Student: The target is an Hsp20/alpha crystallin family protein from Acidimicrobiia: MSTSNEDVTRATAATEAEMAPQPVPINVYEASEALVVVAPLPAVTAADVQVEVHAGPPATLRFWAHVRSSGNRQYLVHEWEYGGYERQFELPDGFGGAVEATLNNGQLVVRVLRGEPVDATVTPS

The starting nanobody is: QVQLVESGGGLVQAGDSLRLSCAASGRTLSPYALGWFRQAPGKERERVASIYTITGDTDYADSVKGRFTISRDNAKRTLYLQMNTLKPEDTAVYYCAAVITYYLTYWGQGTQVTVSS

In silico complex, binder last:
Amino acid sequence: MSTSNEDVTRATAATEAEMAPQPVPINVYEASEALVVVAPLPAVTAADVQVEVHAGPPATLRFWAHVRSSGNRQYLVHEWEYGGYERQFELPDGFGGAVEATLNNGQLVVRVLRGEPVDATVTPS
Amino acid sequence: QVQLVESGGGLVQAGDSLRLSCAASGRTLSPYALGWFRQAPGKERERVASIYTITGDTDYADSVKGRFTISRDNAKRTLYLQMNTLKPEDTAVYYCAAVITYYLTYWGQGTQVTVSS
Repeated sequence: MSTSNEDVTRATAATEAEMAPQPVPINVYEASEALVVVAPLPAVTAADVQVEVHAGPPATLRFWAHVRSSGNRQYLVHEWEYGGYERQFELPDGFGGAVEATLNNGQLVVRVLRGEPVDATVTPS
Repeated sequence: QVQLVESGGGLVQAGDSLRLSCAASGRTLSPYALGWFRQAPGKERERVASIYTITGDTDYADSVKGRFTISRDNAKRTLYLQMNTLKPEDTAVYYCAAVITYYLTYWGQGTQVTVSS
């Protein structure tokens, strides 16, 4: 068995994956004055999260979070990663004039208000 | 589109210090993380050091802990790697990287570091 490129290739890919945030699922719906985006962000506080509207074009909503993960567990079942979370979503026409966010019990709720898109950055309350 | 350009590499003696720089130009979303990687001849690219932009947390490969320090200057859009007590085993092409999302990472073209005994 070579201690060669095959072993290093495996290690490099794992290292790069550990640095990248994981995409999280979202639910999106329209309310009367806002587009509402809901996402699970387990184990983070509001200070760990950033929410941005980018005016575009196209206008987009982006949020991401990072929480320090220092432990290595020997998992029997391992279906998700503790650490970095992210998602990006293209806004429908008519939304992006302002953005508000709350984080409660691991649920991020983002309200993207109607209006011409403007660049904005907020931290959840 | 962003471009990353590394500089500061060269030929040095074992025990010397060297400081690498990575300058960013162009437009991009705020990076989730920034890092330094290296690739020695015949080997795969490995992570050397990383910094997470929201928290400022850093992480290092075991082989460089205590010798290398990652830092950044946001005003200059520049990432640094201070490399002290260099060893021949540190000889590699060093790359900087900006991780934007799970699917998007920008890489520099690399700078050569050669450490002679």

Tutor: Every structure and outcome here is a prediction, with no binding measurements behind it.

Student: Numbering each chain sequentially, what does Y to W at position 32 of the binder do?

Tutor: It scores below the starting design, which remains the current lead. In CDR1, Y32 lies against target P21, W64, H66 and G84 and hydrogen-bonds to H66. With tryptophan, no reliable pose emerges, perhaps because the larger ring does not fit.

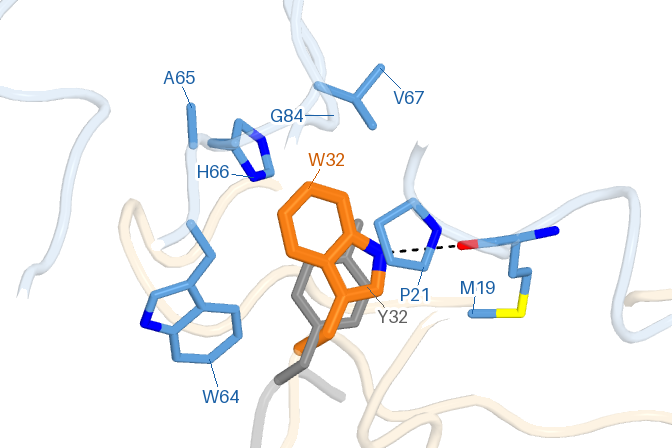
Y to W at position 32 near target P21, W64 and H66, with the old side chain gray, the new one orange and target residues blue. Here and below, any dashes link polar atoms that lie close in one sampled model; some don't hold up in repeat predictions, and the text doesn't count them.

Student: What about S to G at position 30 with T to V at position 55?

Tutor: The pair is predicted to diminish binding and is dropped. Binder S30 touches target W64 and bonds through its backbone to R62, while T55 rests on target H66. The variant's placement is uncertain, and either mutation could be responsible.

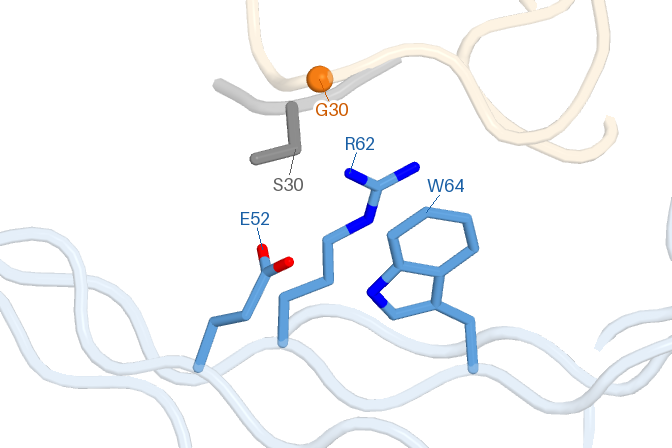
S to G at position 30, beside target E52, R62 and W64.

Student: And V to N at position 99?

Tutor: That is inferior by the score, so valine stays. From CDR3 it meets target M19 and A20, a nonpolar patch that probably suits a polar amide poorly. No dependable pose results.

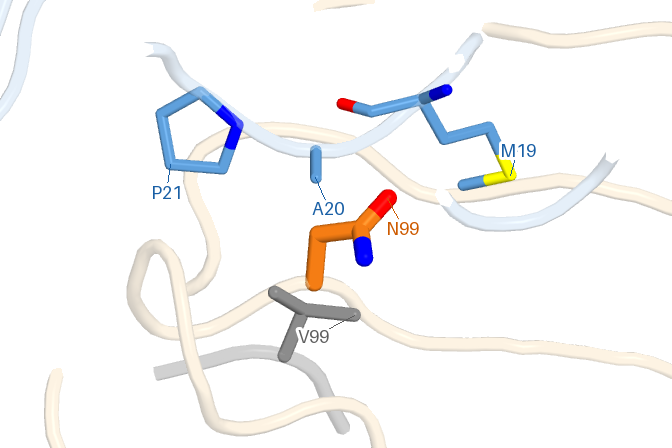
V to N at position 99, with target M19, A20 and P21.

Student: How do Y to F at position 52 and I to M at position 54 fare?

Tutor: Together they score above the start and become the current lead. In CDR2, F52 keeps tyrosine's contacts with target M19 and H66. M54 retains target D48, Q50 and W64 and adds A65. A less polar ring and a longer, flexible chain may both fit better, but their effects are not separated.

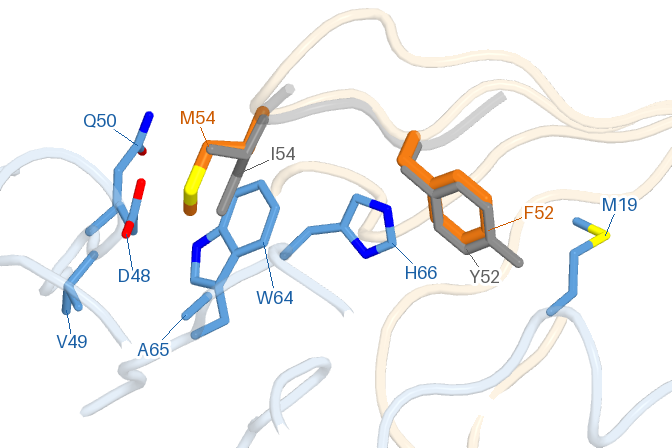
Y to F at position 52 and I to M at position 54, near target M19, W64, A65 and H66.

Student: Suppose a round combines L to P at position 29, T to S at position 101, Y to R at position 102 and Y to D at position 103.

Tutor: This is predicted to boost binding, and all four carry forward. Yet each site loses target contacts: P29 keeps R62 but not H54, S101 keeps E86 but not Q88, R102 keeps only P23, and D103 gives up a hydrogen bond to Q88. Binder M54 also leaves A65. Meanwhile, binder S30 gains hydrogen bonds to target Q50 and E52 and packing against W64, so a better-seated CDR1 may outweigh the losses.

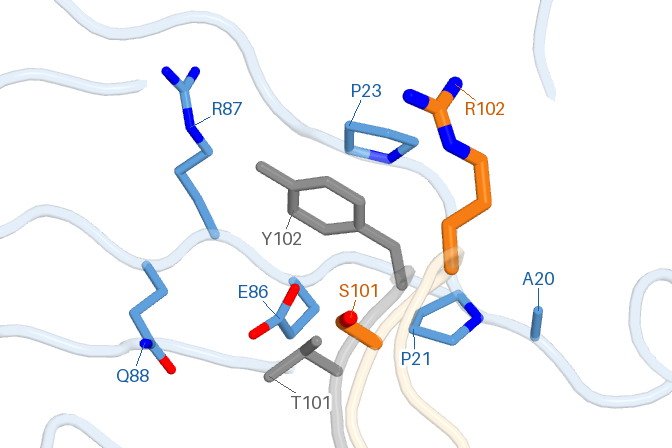
T to S at position 101 and Y to R at position 102, near target P23, E86 and Q88.

Student: What about A to Y at position 33, D to N at position 57, S to P at position 101 and T to I at position 105?

Tutor: They score far below the current lead, with no trustworthy pose. In the lead, A33 touches target M19, S101 touches E86, T105 touches E16, and D57 forms a salt bridge with R68. Crowding, lost charge or a stiffened loop could each contribute.

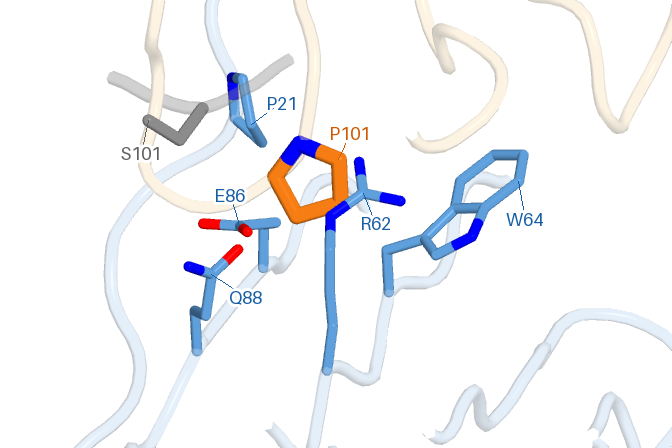
S to P at position 101, overlaid on the earlier pose near target R62, E86 and Q88.

Student: And P to L at position 29, F to Y at position 52, M to I at position 54 and R to Y at position 102?

Tutor: These returns to starting residues are far inferior by the score. L29 regains target H54, and positions 54 and 102 keep their partners. However, binder Y52 loses target M19, Y32 loses M19 and A20, and S30 loses its bond to Q50. A looser hold around M19 may explain the drop.

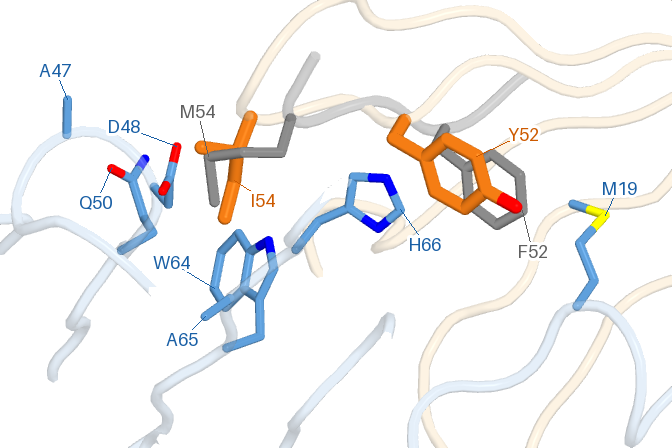
M to I at position 54 and F to Y at position 52, near target M19, W64 and H66.

Student: What happens with G to F at position 35 and R to F at position 102?

Tutor: They are predicted to diminish binding sharply. F35 presses on target M19, which glycine only grazes, F102 still meets P23, and binder M54 regains A65. But binder Y32 loses both M19 and H66, hydrogen bond included. The added bulk may displace an established contact.

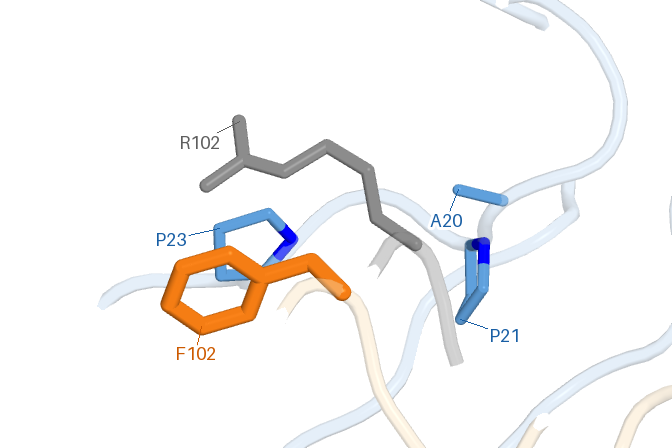
R to F at position 102, beside target A20, P21 and P23.

Student: How about S to N at position 30 with I to D at position 100?

Tutor: That scores far below the current lead and cannot be placed reliably. Serine's small hydroxyl may suit target Q50 and E52 better than an amide does. Binder I100 bonds to target R62 through its backbone, so a negative side chain need not help, even near arginine.

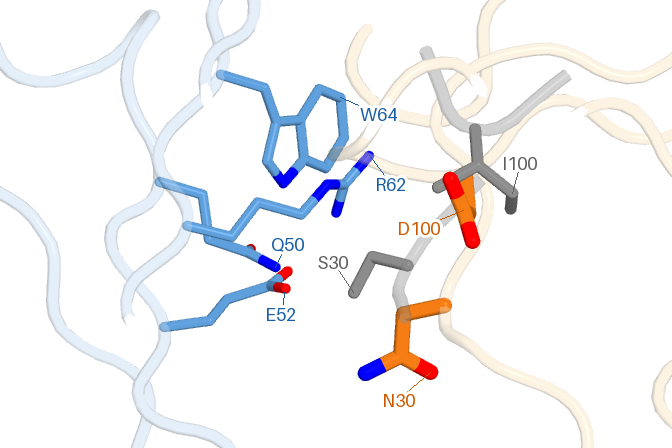
S to N at position 30 and I to D at position 100, overlaid on the earlier pose near target Q50, E52 and R62.

Student: Now take S to R at position 30, Y to K at position 32, A to F at position 33 and I to D at position 100.

Tutor: By the score, this is greatly inferior, and its pose is unresolved. It replaces S30's hydroxyl, removes the ring lying among target M19, P21 and W64, adds bulk beside M19, and puts a charge on the residue bonded to R62. No single cause stands out.

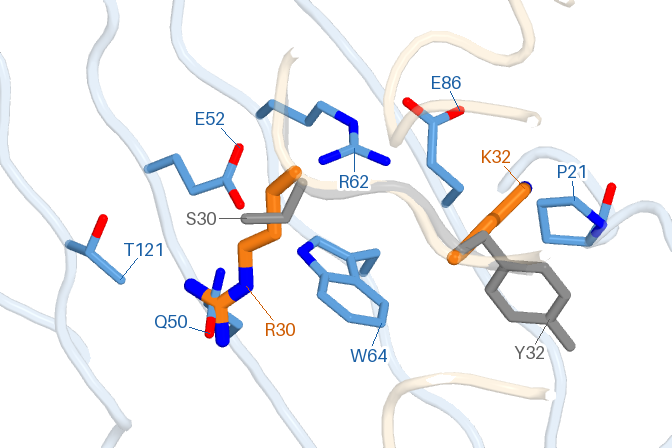
S to R at position 30 and Y to K at position 32, overlaid on the earlier pose near target P21, E52 and W64.

Student: What of D to S at position 57 and S to L at position 101?

Tutor: The pair scores below the current lead. L101 reaches target R62 and Q88 as well as E86, and binder I100 now packs against R62. However, S57 loses the salt bridge to target R68, and binder Y32 loses M19, A20 and its bond to H66. The new packing apparently cannot compensate.

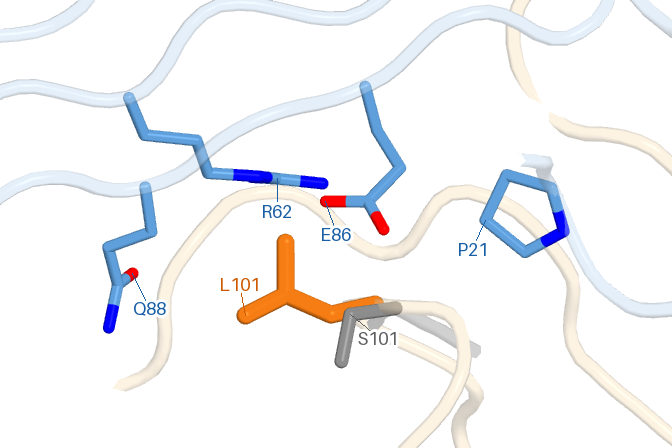
S to L at position 101, near target R62, E86 and Q88.

Student: And Y to Q at position 32 alone?

Tutor: It is predicted to diminish binding greatly, leaving no convincing pose. Glutamine can hydrogen-bond but lacks the flat ring that spans target M19, A20, P21, W64, H66 and G84. Taken with the tryptophan result, this suggests that tyrosine's size and shape matter.

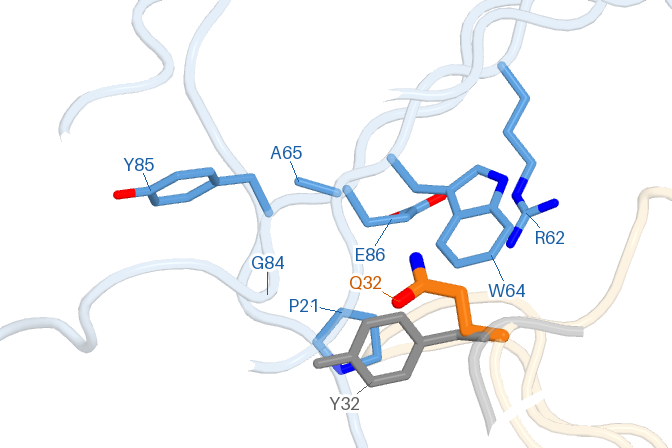
Y to Q at position 32, near target P21, W64 and G84.

Student: What about L to S at position 34 with F to I at position 52?

Tutor: This round scores far below the current lead, without a settled pose. Binder F52 loses the ring that meets target M19 and H66. L34 only brushes M19, but it usually faces a nanobody's core, so serine might disturb the fold.

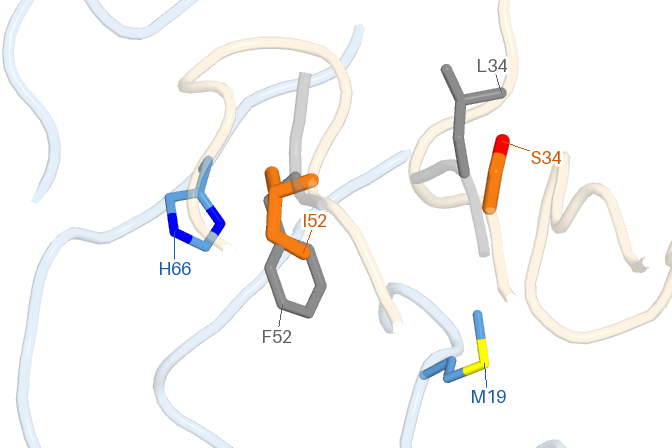
L to S at position 34 and F to I at position 52, with target M19 and H66.

Student: And T to S at position 58 with I to A at position 100?

Tutor: That is far inferior by the score, and its placement is doubtful. Binder T58 hardly meets target R68, and alanine could still make I100's backbone bond to R62. The contacts do not explain this result.

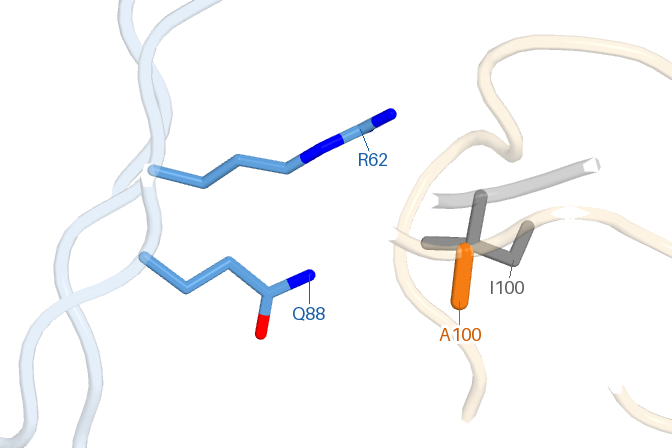
I to A at position 100, beside target R62 and Q88.

Student: What does T to H at position 55 do?

Tutor: It scores above the current lead and is kept. Threonine simply rests on target H66, whereas histidine hydrogen-bonds to D48 and to H66's backbone, probably helped by its longer reach and ring nitrogens. Binder M54 also regains A65. These gains seem to outweigh the loss of Y32's bond to H66 and of framework contacts with target A11 and T12.

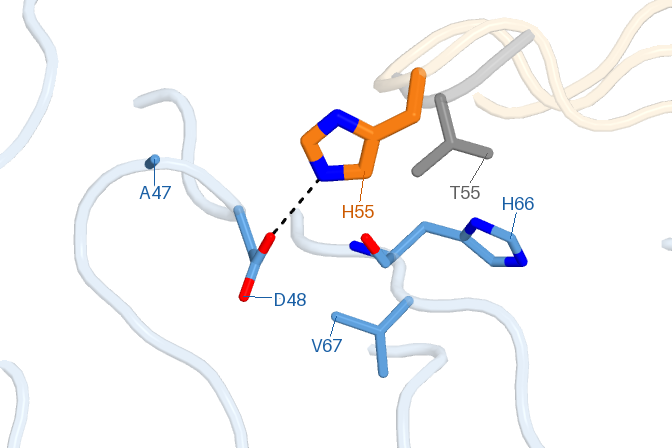
T to H at position 55, near target D48 and H66.

Student: Which design is best overall?

Tutor: This one, carrying P29, F52, M54, H55, S101, R102 and D103. It scores far above the start, with a moderately confident predicted interface: QVQLVESGGGLVQAGDSLRLSCAASGRTPSPYALGWFRQAPGKERERVASIFTMHGDTDYADSVKGRFTISRDNAKRTLYLQMNTLKPEDTAVYYCAAVISRDLTYWGQGTQVTVSS

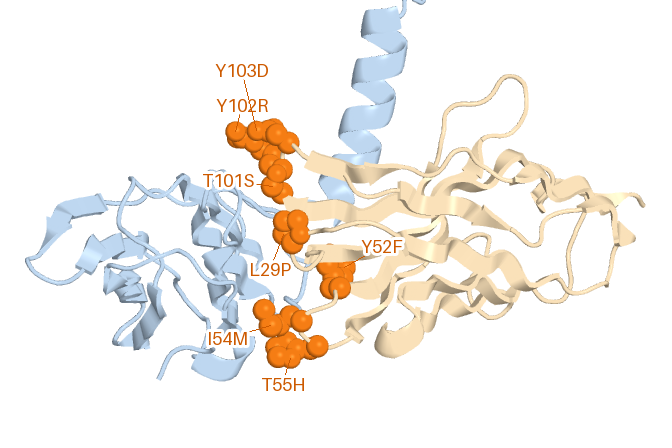
The final complex, with the target pale blue, the binder pale orange and side chains that differ from the start as orange spheres.

Student: So what does this target want from a binder?

Tutor: The predictions favor nonpolar cover around target M19, A20, P21 and W64, supplied by tyrosine at 32, valine at 99 and, on evidence from combined mutations, phenylalanine at 52 and methionine at 54. Around that, they favor well-placed polar groups: histidine at 55 for target D48 and H66 and, less certainly, serine at 30 for Q50 and E52 and aspartate at 57 for R68. Keep I100, whose backbone meets target R62. Avoid replacing Y32 or making position 99 polar, and be wary of bulk at 33 or 35, or of any added contact that costs Y32 its packing.